A protein surface that mixes aliphatic and charged side chains poses a double problem: a binder must cover the nonpolar groups without stripping water from charges that it cannot pair. The site considered here, on an HPr family phosphocarrier protein from Paraburkholderia, is such a surface, formed largely by helices. A nanobody directed against it was varied stepwise, each set of mutations being made on the best design so far. All structures and outcomes were computational predictions, not laboratory measurements.

Target sequence: MENHRGLDAQEAARFALAASAFSSDIVCVANGRTVNGKDVMSVMSLRARRDTPVRILATGPDECAAVRILSDVLRASGNRSTQDASSHIQ

Starting nanobody: EVQLVESGGGVVQPGGSLRLSCAASGFTGRILAMYWYRQAAGIERELIASINTKGIKYYVDSVKGRFTISRDNSENTMYLQMNSLRAEDTGLYYCAALIPYPDGTASDYWGQGTLVTVSS

Predicted starting complex, target first:
């Protein structure tokens, strides 16, 4: 059974590594914290659970792809509440 | 169709070395990131190492200094060099890859796994 661990150490590492593949700046917002999405410790500090809303903000030349792909990465981690801050998709 | 094929698993004595390979095919474009997971009996699958298209690497603390992840020049084959192997490293080793679709979304793809057994 797949468990709902949210953004524990392993899932934070997976997210941050995927985020680091993009040229855009990546910011994650959850639980009253705003963190660098490319830093494993920072993403882990969000303490996001499966139902915690996580907002992904991307700014840069590949921001649209970053938001879409990183939203998919977060959903694969078992987090079901992802918000898109990029204006490219409406 | 995307395929990931692991190889290099086997039986080795403690202190020994193995080199795992993961060959990816059946896609267009570049793989964004590749991962090695390990699953021991009775334990959930655990991410142990990863590498992205920019060469940025991650290792879980239990393998740091013993395992090295790398990609070949084509970037379609990933390797895991495993040194100083311990009985606790026994398990099924899976590779996974984050591969984008033309529509700008991406999915994880998984291999079938290769068994590593460390026993005296």
């Amino acid at each position: 059974m797949e468990n709902h661990r949210g953004l524990d150490a392993q899932e934070a590492a997976r997210f941050a590594l995927a985020a680091s593949a993009f040229s855009s700046d990546i910011v994650c917002v959850a639980n009253g914290r705003t963190v660098n999405g490319k830093d494993v410790m920072s993403v882990m500090s969000l303490r996001a659970r499966r139902d915690t809303p996580v907002r992904i903000l991307a700014t840069g030349p590949d921001e649209c792809a970053a938001v879409r792909i990183l939203s998919d990465v977060l959903r694969a981690s078992g987090n079901r509440s992802t918000q898109d801050a990029s204006s490219h998709i409406q | 169709e995307v395929q990931l094929v692991e190889s290099g698993g086997g039986v080795v004595q403690p202190g020994g070395s193995l080199r795992l390979s993961c060959a990816a095919s059946g896609f267009t474009g570049r793989i964004l990131a590749m991962y090695w997971y390990r699953q021991a009996a009775g334990i959930e699958r655990e991410l142990i190492a990863s590498i992205n298209t920019k060469g940025i690497k991650y290792y879980v603390d239990s393998v740091k200094g013993r395992f090295t992840i790398s990609r070949d020049n084509s970037e379609n084959t990933m390797y895991l060099q495993m040194n100083s192997l311990r009985a606790e490293d026994t398990g099924l080793y899976y590779c996974a890859a984050l591969i984008p679709y033309p529509d700008g979304t991406a999915s994880d793809y998984w291999g079938q796994g290769t068994l590593v057994t460390v026993s005296s």

Residues are numbered sequentially along each chain, not by an antibody scheme, and all mutations are in the nanobody.

## Design 1: A33V and P100V

A33 in CDR1 and P100 in CDR3, which grazed target L17 and I69 respectively, both became valine. Binding was expected to rise, and both mutations were carried forward. V33 lay against target L17 and A18, and V100 against I69. The branched side chains probably filled space over these nonpolar residues, although their contributions were not separated.

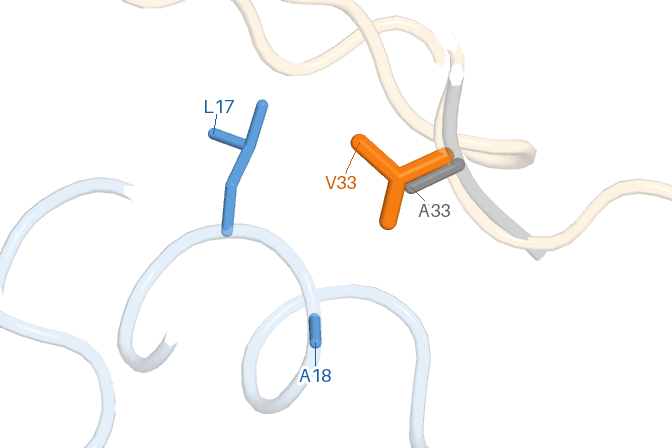
A33V beside target L17 and A18, with the old side chain gray, the new one orange and target residues blue. In every panel, a dashed line is a polar contact in that particular model; the discussion ignores those that don't recur across predictions.

## Design 2: K57E

K57E reversed the charge of a CDR2 residue that only brushed target L17. The calculations indicated that it was neutral toward complex formation, and it was not retained. E57 made no lasting contact, suggesting that this side chain lay outside the working interface.

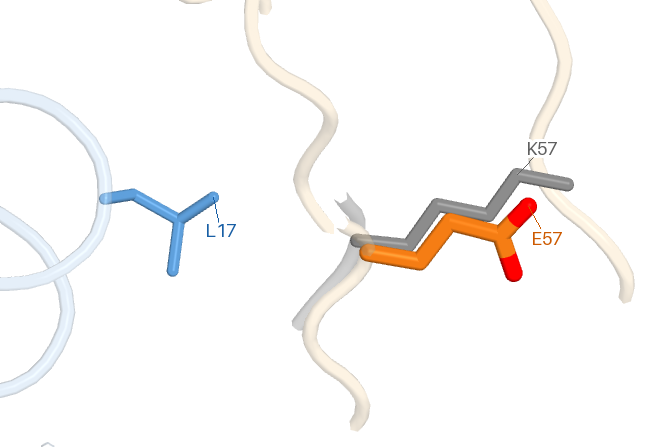
K57E shown with target L17.

## Design 3: Y35T and K57Y

Y35T removed a CDR1 ring that rested on target R14, while K57Y replaced the lysine near target L17. Predicted recognition was essentially intact, and neither mutation was kept. Neither new residue engaged the target steadily, and binder N52 and I56 lost their packing with target A21 and L17, respectively. The ring at position 35 appeared dispensable.

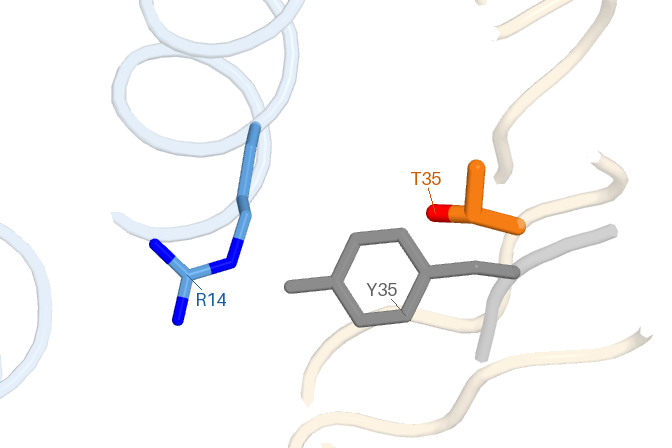
Y35T shown with target R14.

## Design 4: T53W and G104V

T53W in CDR2 and G104V in CDR3 enlarged residues that scarcely reached the target, the first at A21 and the second at R68 and I69. The pair likely made the binder neither tighter nor looser and was set aside. W53 lay against target A21 and hydrogen-bonded to its backbone, V104 met target A65, R68 and I69, and the backbone of binder D103 bonded to R68. These added contacts left the lack of improvement unexplained.

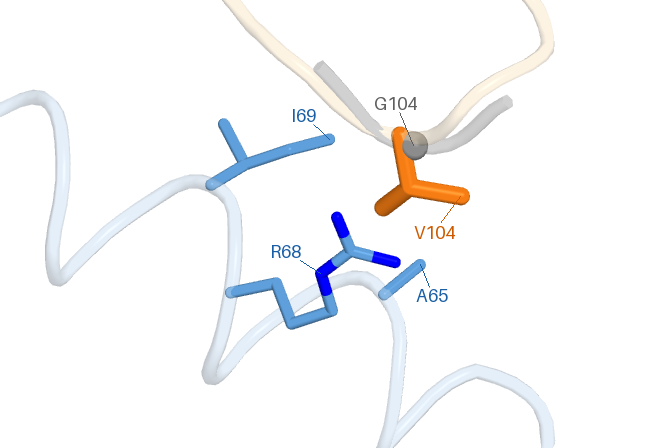
G104V shown with target A65, R68 and I69.

## Design 5: N52L and D108R

N52L replaced a CDR2 amide that hydrogen-bonded to the backbone of target L17 and touched A21, and D108R reversed a CDR3 charge paired with target R14. The model expected binding to fall sharply, so both were discarded. No reliable binding geometry emerged. Leucine cannot supply the hydrogen bond and arginine would probably repel R14, so either could have been responsible.

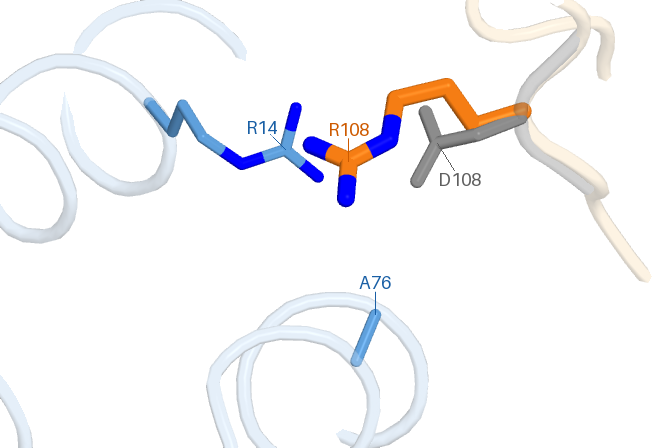
D108R laid onto the earlier design's pose, with target R14 and A76.

## Design 6: R30Y

R30Y replaced a CDR1 arginine that had no persistent contact with the target. The calculations indicated that it strongly favored complex formation, and it was carried forward. Y30 only skimmed target I69, too little to explain so large a gain. Removing a positive charge near an arginine-bearing surface, or settling the loop, may have helped.

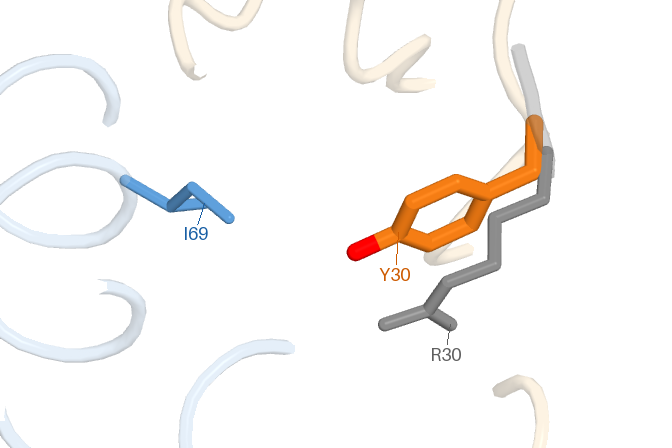
R30Y shown with target I69.

## Design 7: K54R and D108P

K54R altered a CDR2 lysine that touched target A21 and hydrogen-bonded to S23, while D108P removed the salt-bridge partner of target R14. Predicted recognition was far poorer, and the pair was dropped. The nanobody could not be placed with confidence. Because K54R preserved charge, the lost salt bridge and proline's backbone constraint seemed likelier causes, though neither mutation was tested alone.

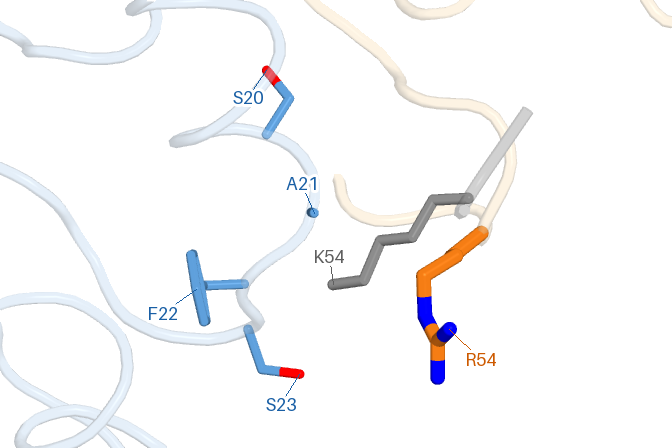
K54R shown with target S20, A21, F22 and S23.

## Design 8: S50V and N52Q

In CDR2, S50V replaced a serine at the edge of target L17, and N52Q lengthened the amide that bonded to that residue's backbone and touched L17 and A21. Together they likely made a much looser binder and were rejected. The modelled complex was too uncertain to assign contacts. Glutamine may have overshot the hydrogen bond, or valine may have crowded L17.

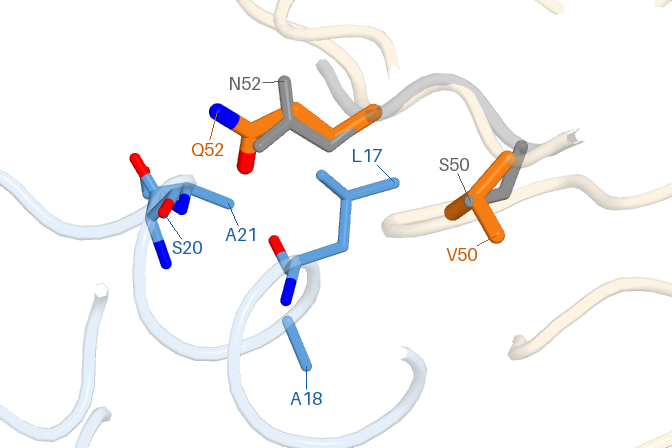
N52Q and S50V laid onto the earlier design's pose, with target L17, A18, S20 and A21.

## Design 9: V33F and D108E

V33F enlarged the residue covering target L17 and A18, and D108E extended the acid paired with target R14. Binding was expected to fall steeply, and neither was kept. No dependable pose was found. A space that accommodated alanine or valine may have been too small for phenylalanine, and the longer acid may have misaligned the salt bridge.

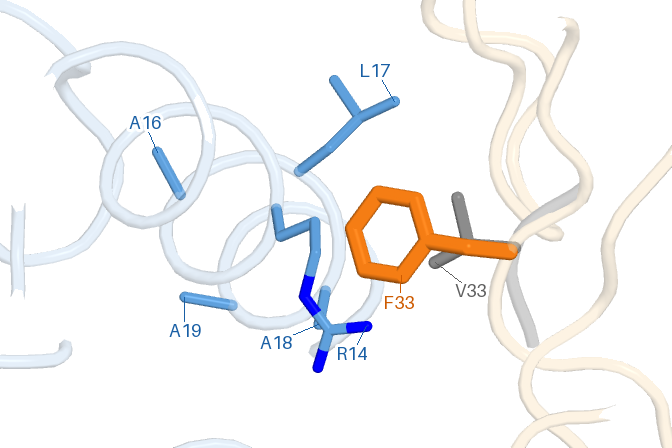
V33F laid onto the earlier design's pose, with target R14, L17, A18 and their neighbors.

## Design 10: Y35L and G104Q

Y35L exchanged the ring on target R14 for an aliphatic group, and G104Q added a side chain where glycine grazed target R68, I69 and D72. The calculations indicated that the pair favored complex formation, making this the best design so far. L35 still contacted R14, and Q104 lay along target A65 and I69 while hydrogen-bonding to R68, although binder K54 lost its bond to target S23. Glutamine plausibly suited this mixed patch by offering methylenes and a polar tip, but L35 may also have contributed.

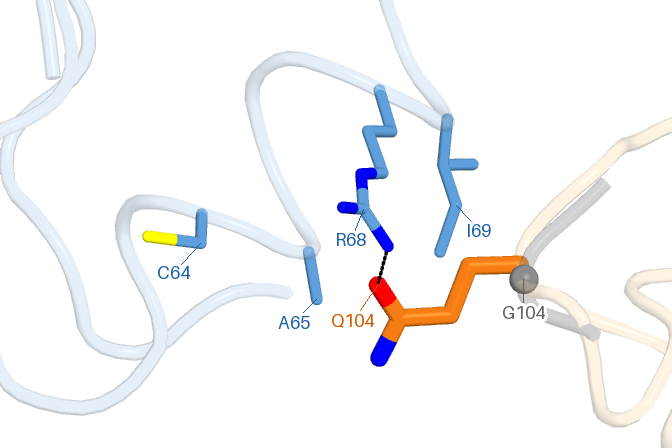
G104Q shown with target C64, A65, R68 and I69.

## Design 11: N52V and I56Q

N52V removed the amide bonded to the backbone of target L17, and I56Q put a polar group where a CDR2 isoleucine covered target L17 and S20. Predicted recognition was much poorer, and both were discarded. The binder's position became uncertain, perhaps because valine could not replace the hydrogen bond or glutamine covered L17 poorly.

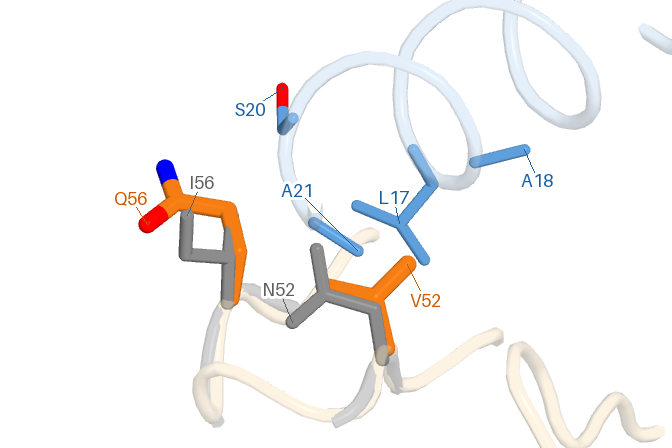
N52V and I56Q laid onto the earlier design's pose, with target L17, A18, S20 and A21.

## Design 12: L35P and N52P

Prolines replaced L35, which rested on target R14, and N52, which engaged target L17 and A21. They likely made a far looser binder than the best design so far and were not retained. No trustworthy interface was obtained. Besides removing the hydrogen bond from N52, proline, which lacks a backbone NH, may have distorted the nanobody at either position.

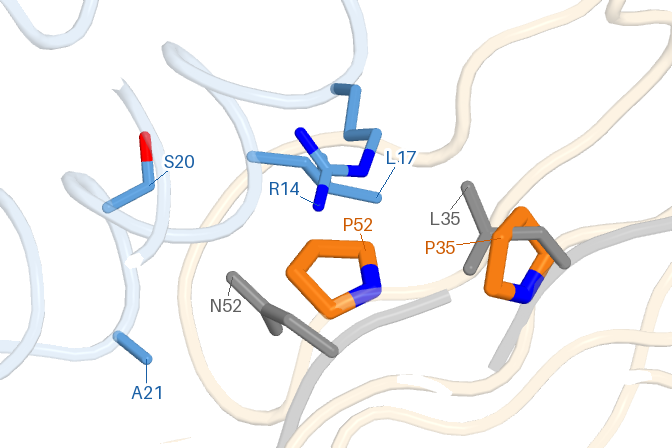
N52P and L35P laid onto the earlier design's pose, with target R14, L17, S20 and A21.

## Design 13: K54Y and Q104M

K54Y replaced the lysine against target A21, and Q104M the glutamine that spanned target A65 and I69 and bonded to R68. The model expected binding to drop greatly, and the pair was rejected. New contacts could not be assigned. Methionine would forfeit the hydrogen bond, but glycine and valine had been tolerated there, so the bulk of Y54 was also suspect.

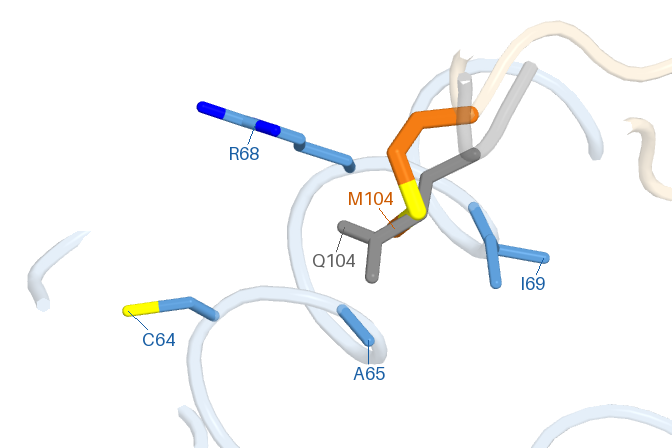
Q104M laid onto the earlier design's pose, with target C64, A65, R68 and I69.

## Design 14: N52E and Y58K

N52E put an acid in place of the amide bonded to target L17, and Y58K replaced a CDR2 ring covering target A13 and L17. The calculations indicated that they strongly disfavored complex formation, and neither was kept. The pose was unresolved, but both mutations would have brought charge against a nonpolar surface, probably at a cost in desolvation.

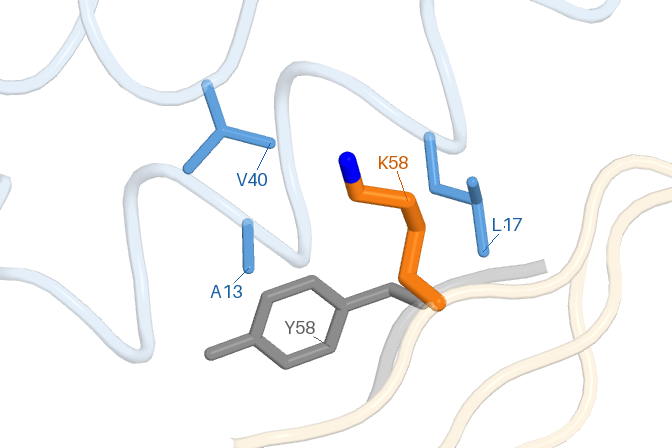
Y58K laid onto the earlier design's pose, with target A13, L17 and V40.

## Design 15: S50D

S50D changed only the serine that lightly contacted target L17. Predicted recognition was far poorer, and serine was retained. No convincing complex formed in the model. A carboxylate beside L17 would probably be buried without a partner, illustrating how a position with little contact can still restrict the choice of side chain.

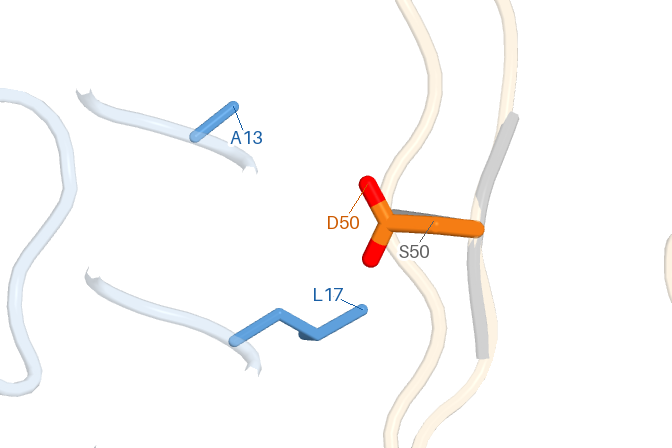
S50D laid onto the earlier design's pose, with target A13 and L17.

## Design 16: I56T

I56T shortened the side chain lying over target L17 and S20. It likely left the binder neither tighter nor looser and was not adopted. T56 kept contact with L17 but not S20, suggesting that a smaller branched residue sufficed.

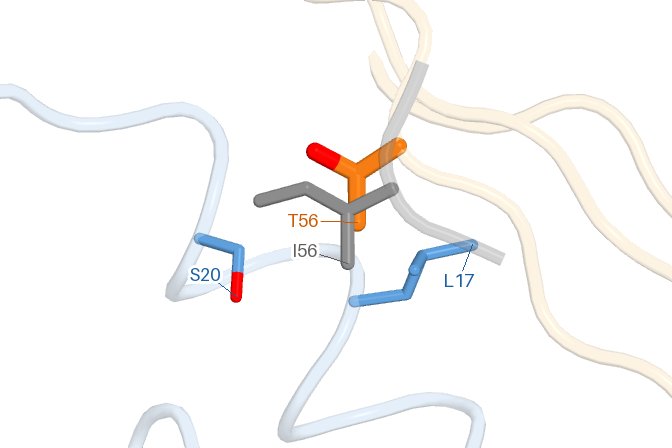
I56T shown with target L17 and S20.

## Design 17: I56T and Q104D

I56T, over target L17 and S20, was combined with Q104D, which replaced the amide bonded to target R68. Binding was expected to hold, and the best design so far stood. T56 again touched L17, while D104 lay against target A65, R68 and I69 and formed a salt bridge with R68. Since I56T alone was neutral, the ion pair seemed roughly equivalent to glutamine's hydrogen bond.

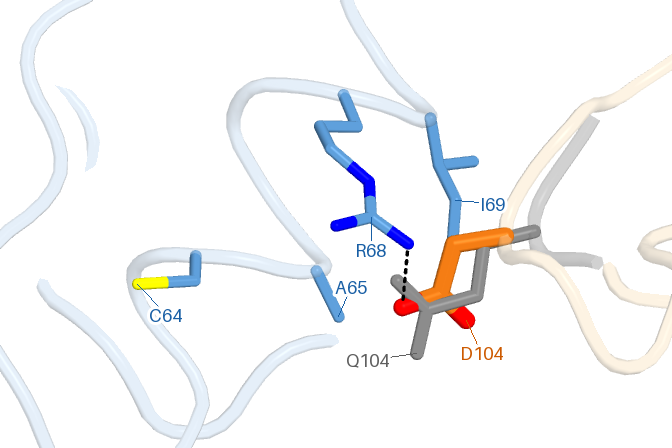
Q104D shown with target C64, A65, R68 and I69.

## Preferences of the site

Design 10 was the best overall, carrying R30Y, A33V, Y35L, P100V and G104Q. Its interface was modelled with confidence, and it was predicted to bind far better than the starting nanobody.

Final sequence: EVQLVESGGGVVQPGGSLRLSCAASGFTGYILVMLWYRQAAGIERELIASINTKGIKYYVDSVKGRFTISRDNSENTMYLQMNSLRAEDTGLYYCAALIVYPDQTASDYWGQGTLVTVSS

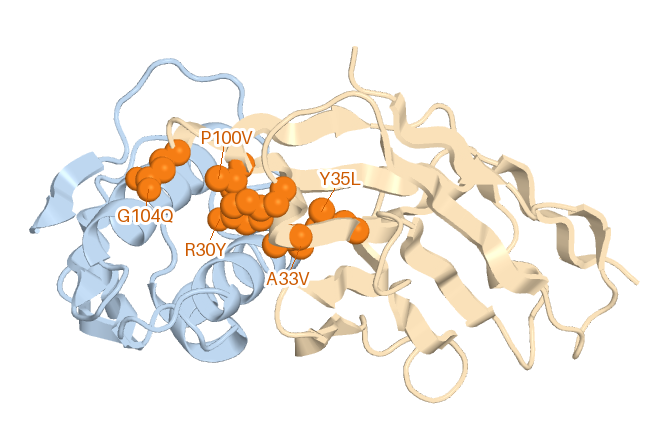
The final complex, with the target pale blue, the binder pale orange and side chains that differ from the start as orange spheres.

The predictions favored nonpolar cover for the target's helices: binder V33, I56 and Y58 around target L17, binder L32 over target A18, A21 and F22, and binder V100 and L98 on target I69 and V73. Polar contacts accompanied this cover, from binder N52 to the backbone of target L17, from binder D108 to target R14, and from the backbones of binder L47 and A106 to target Q10 and D72. Every design that altered N52 or D108 fared far worse, even with conservative replacements, although each carried a second mutation.

Elsewhere in the binder, the predictions favored tyrosine over arginine at position 30, the only gain traced to a single mutation, and leucine at 35 together with glutamine or aspartate at 104, facing target R68. Position 57 tolerated change, and 56 accepted threonine. They argued against an acid at 50 and, less certainly because the mutations were paired, against an aromatic ring at 33 or 54, lysine at 58, and proline at 35, 52 or 108.